Side-chain requirements for a minibinder against Staphylococcus aureus UPF0340 protein USA300HOU_2104

A binder at this site must cover nonpolar side chains while satisfying the charged and hydrogen-bonding groups around them. On the target, UPF0340 protein USA300HOU_2104 from Staphylococcus aureus, methionine, phenylalanine, valine and proline lie between an acidic helix end and several basic residues. All structures and outcomes described here are predictions, and none rests on a binding measurement.

Target sequence: MKDLTMLLDELKDMSFFNKGDICLIGCSTSEVIGEKIGTVGSMEVAETIFNALDVVSKETGVTFAFQGCEHINRAITIEKSQYNPLTMEEVSVVPDVHAGGSLATYAFQHMKDPIVVEHITVPCGIDIGQTLIGMHIKHVCVPVRTSVKQVGQAIVTIATSRPKKIGGERAKYQ

Starting 75-residue minibinder: DRLLRRLQDALDYLERMANKASGLISAQYEGQIVLVKNIRRHYEEGEITEAEGARELRAVARPVAEIDADYAASQ

A model of the two together, with the target as the first chain:
């Protein structure tokens, strides 16, 4: 998928990915395809996206977390190596293709040791199809402007995080 | 160091524009600020070369031109 490759290359070229960070992915494969929510071709798209992200992870040292659909309260699929029991609560739900969570489902099926957590707080994310990833981005969530605007027919929004500014105009910030 | 000066100049500009703008436009400038700070950190920590940092700074500047146009249209 050429537009996905161009987006990921643009983000790499702008130092969007930071070694050791977790980057959240929200994805509606039906938006990518341009069809109503369903499973038509969704797993092939999910596989393509997952494999492209795996290449980025190997090149940059970033790792990815996968947001499920609203039917599972947007619970997050991660590798156990990403799990921090001090800040994350594991839940028993399993992503399912019938809920429109094809990428999260594919990730769950293809990770080495997957778990699902209720919520995460991460410094950055890529939203493919307006899946509302902001609830999981570390405050203060800000957009990143990119030249690539879509993956397939899905609108892309890119998020990062800046430090909070507690104080006034005269306060000094780092 | 020439790259560090260019990075600081870019940060000074972007911070000034983020303060002048409001709403989504201001937030978009702030997103680019985060990226420039990432470039600086990666360079200072030896993760990228001076040439790589210069290339990445040019990549950040391209979207800034779009944000600048949006700001100008909003005035």
């Amino acid at each position: 998928m050429k537009d996905l490759t161009m987006l990921l290359d643009e983000l790499k070229d702008m130092s969007f990915f930071n070694k050791g960070d977790i980057c959240l992915i929200g994805c509606s494969t039906s938006e990518v395809i341009g069809e109503k929510i369903g499973t038509v071709g969704s797993m092939e798209v999910a596989e393509t996206i997952f494999n492209a992200l795996d290449v980025v992870s190997k090149e940059t040292g970033v790792t990815f977390a996968f947001q499920g659909c609203e039917h599972i309260n947007r619970a997050i699929t991660i590798e156990k190596s990403q799990y921090n029991p001090l800040t994350m609560e594991e839940v028993s739900v399993v992503p399912d293709v019938h809920a429109g969570g094809s990428l999260a489902t594919y990730a769950f099926q293809h990770m080495k040791d997957p778990i699902v957590v209720e919520h995460i707080t991460v410094p950055c994310g890529i939203d493919i199809g307006q899946t509302l990833i902001g609830m999981h981005i570390k405050h203060v969530c800000v957009p990143v402007r990119t030249s690539v605007k879509q993956v397939g027919q899905a609108i892309v929004t890119i998020a990062t995080s800046r430090p909070k500014k507690i104080g006034g105009e005269r306060a000094k910030y780092q | 160091d020439r790259l560090l000066r260019r990075l600081q100049d870019a940060l000074d500009y972007l911070e000034r524009m983020a303060n002048k703008a409001s709403g989504l436009i201001s937030a978009q400038y702030e997103g680019q600020i985060v990226l420039v700070k990432n470039i600086r950190r990666h360079y200072e920590e030896g993760e990228i070369t001076e040439a790589e940092g210069a290339r990445e700074l040019r990549a950040v500047a391209r979207p800034v031109a779009e944000i600048d146009a949006d700001y100008a249209a909003s005035q």

The binder engages through its second and third helices. Its L35 and V60 rest on target M14, its N38, R41 and H42 hydrogen-bond to the target loop bearing S15 and N18, and its E66 and D70 pair with target R145. Each candidate is made from and compared with the template, the best design up to that point.

(1) G31E/R41K/H42T/E56A ranks worse than the starting design, which remains the template. No reliable pose is obtained, so the new contacts are unknown. Three mutations replace residues that hydrogen-bond to target S15 or N18, and G31E introduces a carboxylate where glycine lies close to the nonpolar target stretch V142 to V144. Either kind of change could be responsible.

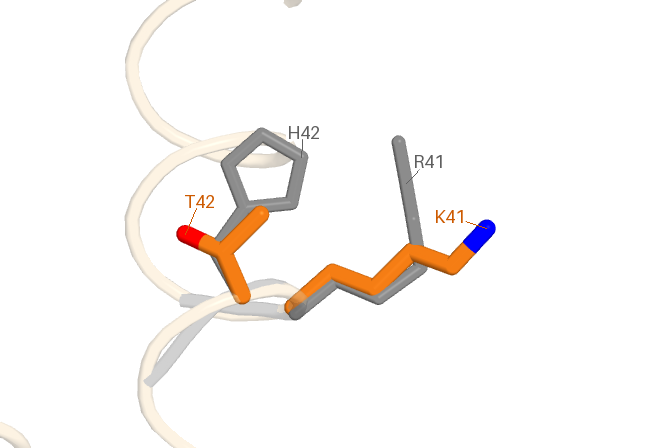
H42T and R41K with the old binder laid onto the new pose; close-ups show old side chains in gray, new ones in orange and target residues in blue, though none is near enough here. In every panel, a dashed line is a polar contact in that particular model; a bond that most other predictions lack is treated as absent in the text.

(2) P63F is predicted to improve binding greatly and enters the template. Proline contacts only target R145, whereas phenylalanine also reaches E10, M14, T146 and S147. The ring probably fills space between the target's helix and loop, and removing proline may also regularize binder helix 3. The gain comes despite lost polar contacts from binder E30 and Q32.

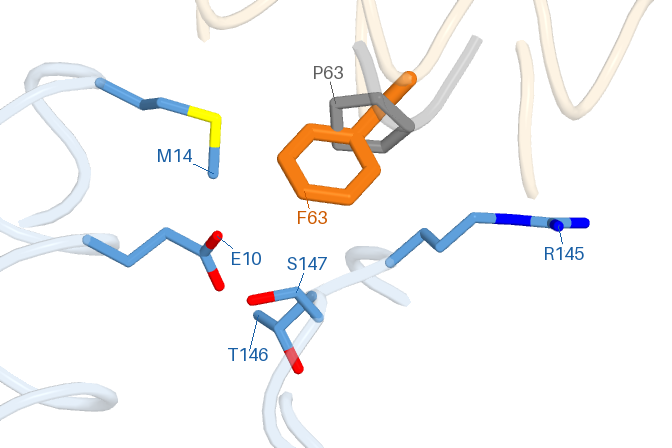
P63F with target E10, M14, R145, T146 and S147.

(3) H42K is disfavored by the calculation and is set aside. Lysine preserves histidine's hydrogen bonds to target S15 and N18 and adds one to the F17 backbone. The contacts do not explain the decline.

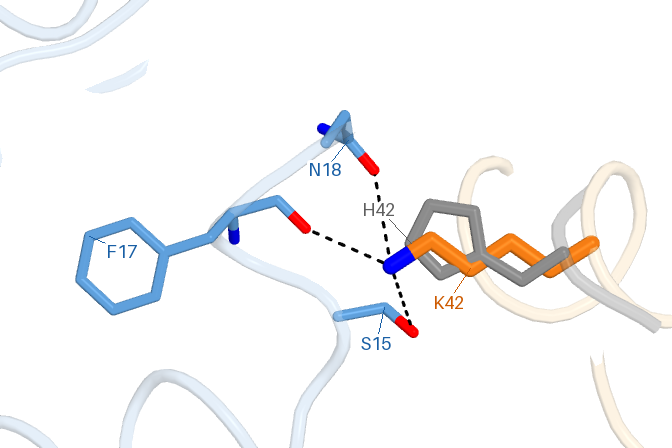
H42K with target S15, F17 and N18.

(4) Q28E/G31A is computed to be favorable, and both mutations are carried forward. Glutamate turns a hydrogen bond with target R145 into a salt bridge. Alanine sets a methyl group against target V142 and V144, which glycine only grazes, and is also the better helix former. Both changes plausibly help, but their effects are not separated.

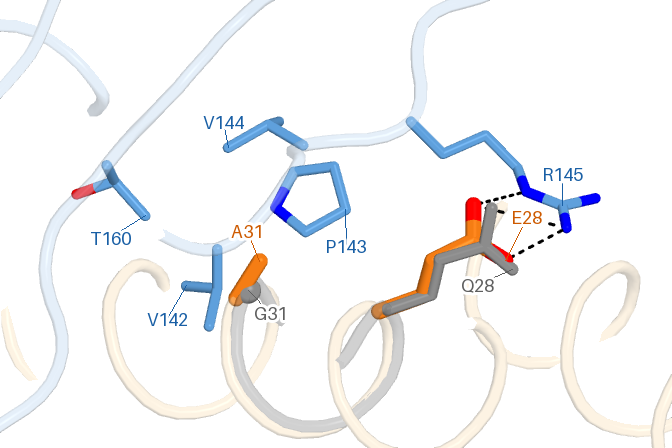
G31A and Q28E with target V142, P143, V144, R145 and T160.

(5) H42K/E56Q/A59V/I67T is superior by the score and becomes the template. Valine settles against target M14, which alanine hardly reaches, and threonine replaces isoleucine's nonpolar contact with target R145 by a hydrogen bond. Glutamine keeps the bonds to target S15 while removing a negative charge beside D13. Lysine again reaches the target F17 backbone, but since H42K alone is unfavorable in candidate 3, the gain probably arises among the other mutations.

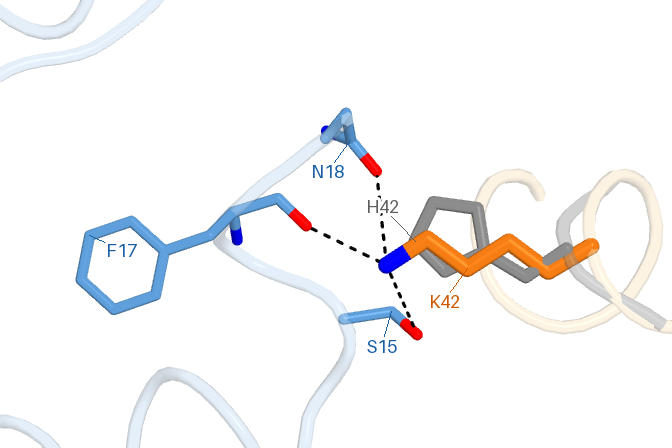
H42K beside target S15, F17 and N18.

(6) The calculation favors R6E, which is retained. This position on binder helix 1 makes no lasting target contact with either side chain, so the interface offers no explanation. An effect on overall charge or helix stability is possible.

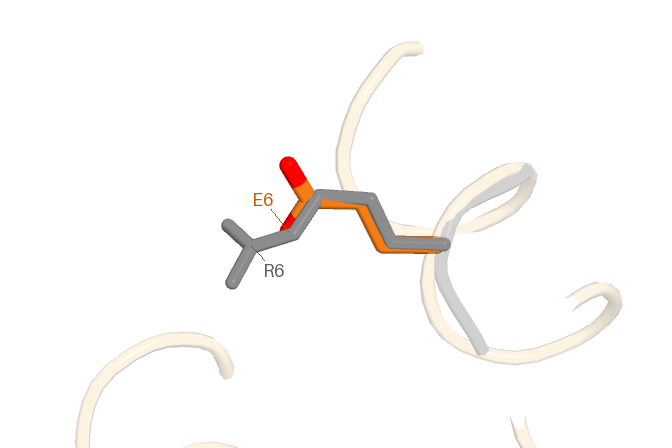
R6E, with no target residue near enough to be drawn.

(7) E28D/L35F/R55N/T67I ranks far worse, and the template stands. Aspartate still pairs with target R145, but isoleucine gives up threonine's hydrogen bond to it, and asparagine loses arginine's salt bridge to target D13. Phenylalanine extends beyond leucine's partners, target M14 and F16, to V144 and T160, while binder A31 loses contact with V142 and V144. The ring may be wedging helix 2 away, compounding the polar losses.

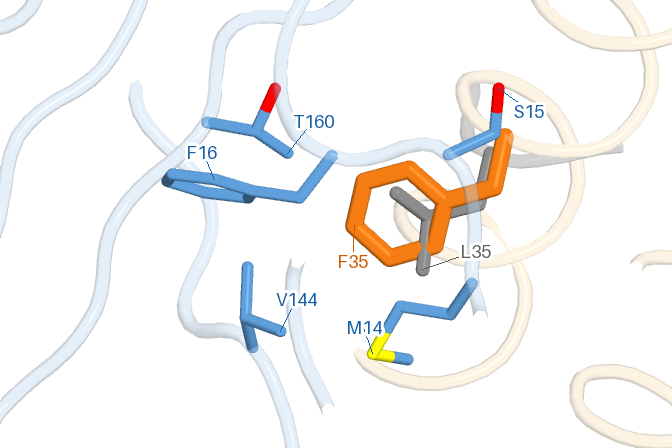
L35F with target M14, S15, F16, V144 and T160.

(8) N38A/F63L/E66Q/D70Q is slightly inferior by the score and is not kept. Alanine forfeits the hydrogen bond to the target S15 backbone, and leucine holds target M14, R145 and T146 but falls short of E10 and S147. Both glutamines exchange salt bridges with target R145 for hydrogen bonds. The penalty may be small because most of these contacts survive in some form.

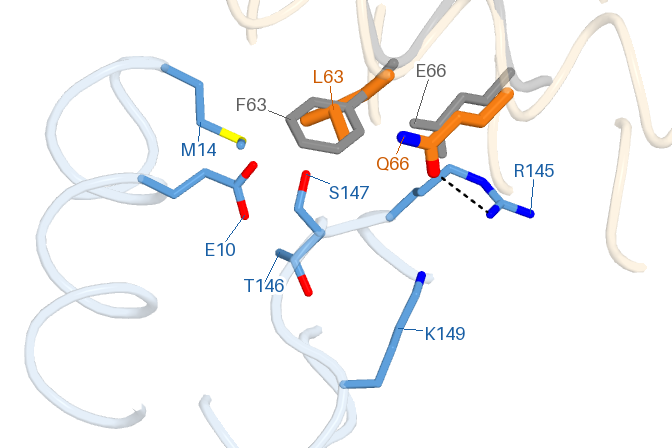
F63L and E66Q with target E10, M14, R145, T146, S147 and K149.

(9) E30W/E44L/F63M/A72R ranks about level with the template and does not replace it. Tryptophan lies against target R162 and K165, giving up the salt bridge to K165. Methionine keeps only target R145 and T146 among phenylalanine's partners, and binder positions 44 and 72 remain outside the interface. A flexible nonpolar residue thus seems acceptable at position 63, unless the other mutations mask a cost.

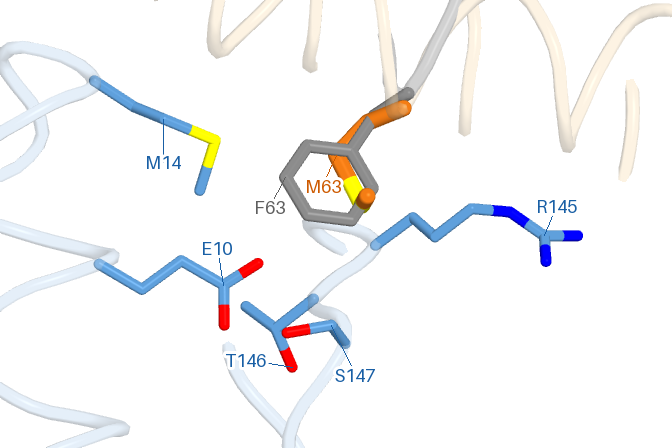
F63M with target E10, M14, R145, T146 and S147.

(10) E28V/E66W is predicted to impair binding and is dropped. Both new side chains touch target R145, and tryptophan also reaches K149, but the salt bridges from both glutamates to R145 disappear. Nonpolar contact appears to be a poor substitute for charge pairing around this arginine.

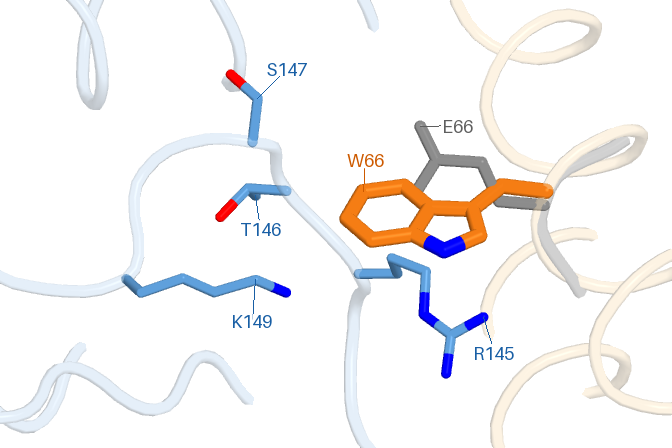
E66W with target R145, T146, S147 and K149.

(11) A27L/E30Q/A31S/E66Y is computed to be unfavorable, leaving the template unchanged. Leucine keeps alanine's contact with target P143 but loses V142. Serine preserves the contacts with target V142 and V144 and adds a hydrogen bond to the P143 backbone, and glutamine gains one to target R162. The salt bridges from binder E30 to target K165 and from binder E66 to target R145 are lost, however, and the new bonds apparently do not offset the combined losses.

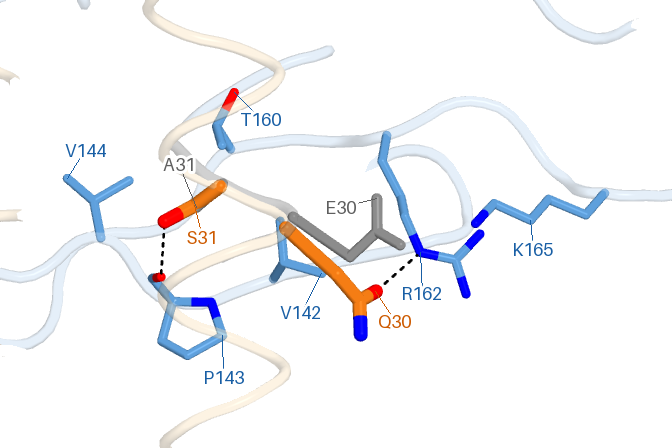
A31S and E30Q with target V142, P143, V144, T160, R162 and K165.

(12) R62H is essentially neutral in the calculation and is not adopted. Arginine forms a salt bridge with target E10, whereas histidine has no persistent partner. That ion pair seems to contribute little, as is common where water competes for the charges.

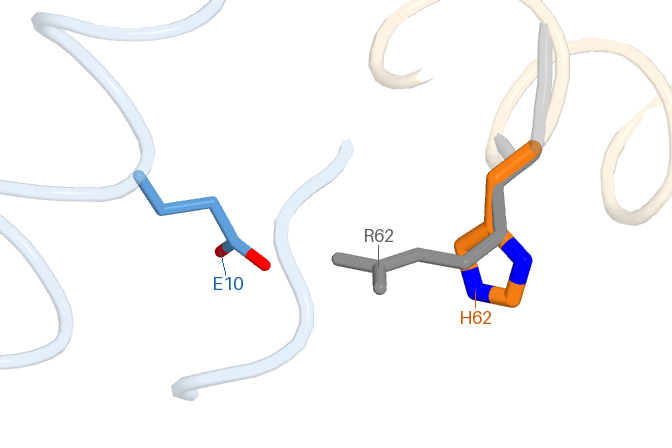
R62H with target E10.

(13) The calculation disfavors L35F/Q56G, so neither mutation is kept. Glycine loses glutamine's hydrogen bonds to target S15 and may loosen binder helix 3. Phenylalanine again adds target V144 and T160, and binder A31 and L24 again lose their contacts with the target strand from V142 to V144. This repeat of candidate 7 suggests crowding by the ring, although L35F is not tested alone.

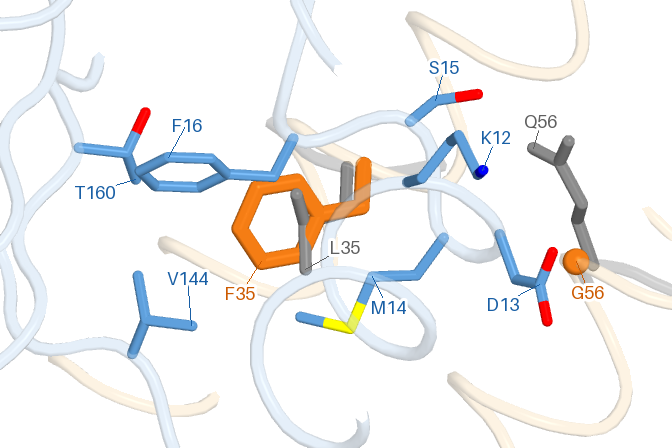
L35F and Q56G with target D13, M14, S15, F16, V144 and T160.

(14) E28L ranks slightly worse, and glutamate stays. Leucine touches target P143 as well as R145 but cannot form the salt bridge to R145. This single mutation suggests a modest advantage for the charge over the extra nonpolar contact.

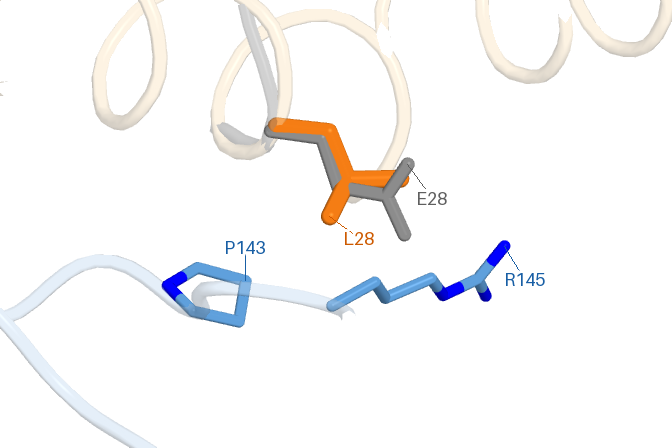
E28L with target P143 and R145.

(15) A27D/E28L is about equal by the score, and the template is retained. Leucine makes the same trade as in candidate 14, while aspartate keeps alanine's contacts with target V142 and P143. Restoring a negative charge nearby may offset the small cost of E28L, although no new salt bridge appears.

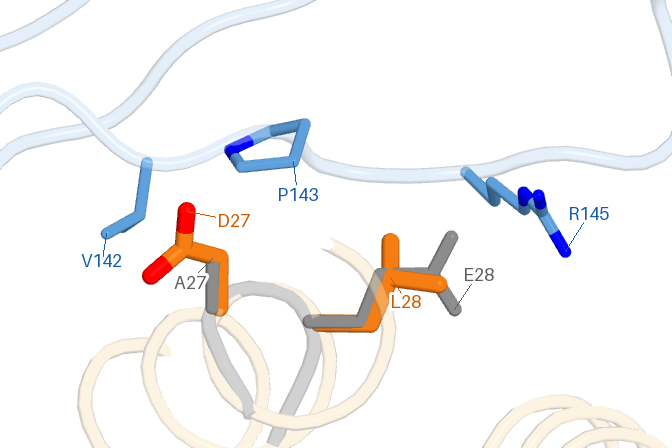
A27D and E28L with target V142, P143 and R145.

(16) E30W leaves predicted binding about the same and is not carried forward. Tryptophan maintains contact with target R162 and rests against K165 instead of pairing with its charge. Binder E15 now forms a salt bridge with K165, which may compensate.

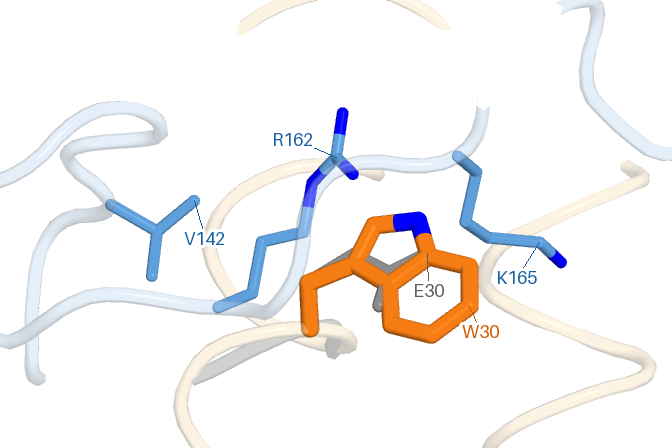
E30W with target V142, R162 and K165.

(17) The reversion K42H is computed to be roughly neutral, so lysine remains. Histidine keeps the hydrogen bonds to target S15 and N18 and loses the one to the F17 backbone. Together with candidate 3, this suggests that lysine's extra bond brings no net benefit.

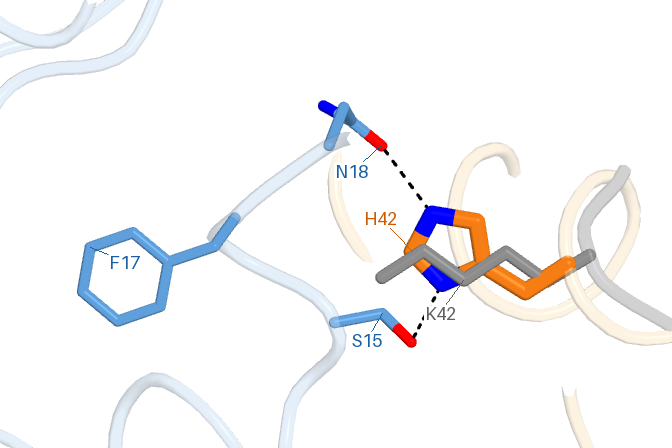
K42H with target S15, F17 and N18.

The best design overall is candidate 6, which carries R6E/Q28E/G31A/H42K/E56Q/A59V/P63F/I67T. It ranks far better than the start, and its interface is predicted with confidence.

Final sequence: DRLLRELQDALDYLERMANKASGLISAEYEAQIVLVKNIRRKYEEGEITEAEGARQLRVVARFVAETDADYAASQ

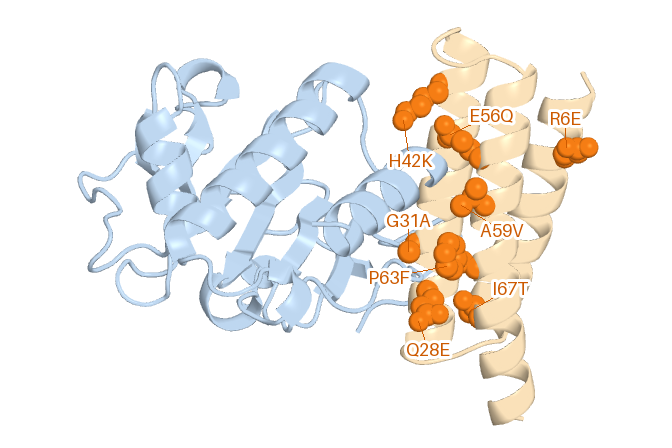
The final complex, with the target in pale blue, the binder in pale orange and side chains that differ from the start as orange spheres.

The predictions favor a binder with a closely fitted nonpolar center. The clearest gain comes from phenylalanine in place of proline at binder position 63, spanning target M14 and the R145 loop; leucine and methionine appear tolerable there in combinations. Binder L35, V59 and V60 cover target M14, and the small A31 fits against target V142 and V144. Phenylalanine at 35 and glutamate at 31 seem best avoided, though that evidence comes only from combined mutations.

Around this center, the predictions favor acidic side chains at binder positions 28, 66 and 70, which join T67 in surrounding target R145. Every candidate that replaces E66 ranks lower, always with other mutations present. On the other flank, the favored design keeps binder R55 paired with target D13, and binder N38, R41, Q56 and lysine or histidine at 42 hydrogen-bonded to the target's S15 to N18 loop. Binder positions 30 and 62 tolerate loss of their salt bridges, and glutamate is preferred to arginine at position 6, outside the interface. Added bulk or an extra hydrogen bond does not by itself improve predicted binding, particularly when existing contacts are displaced.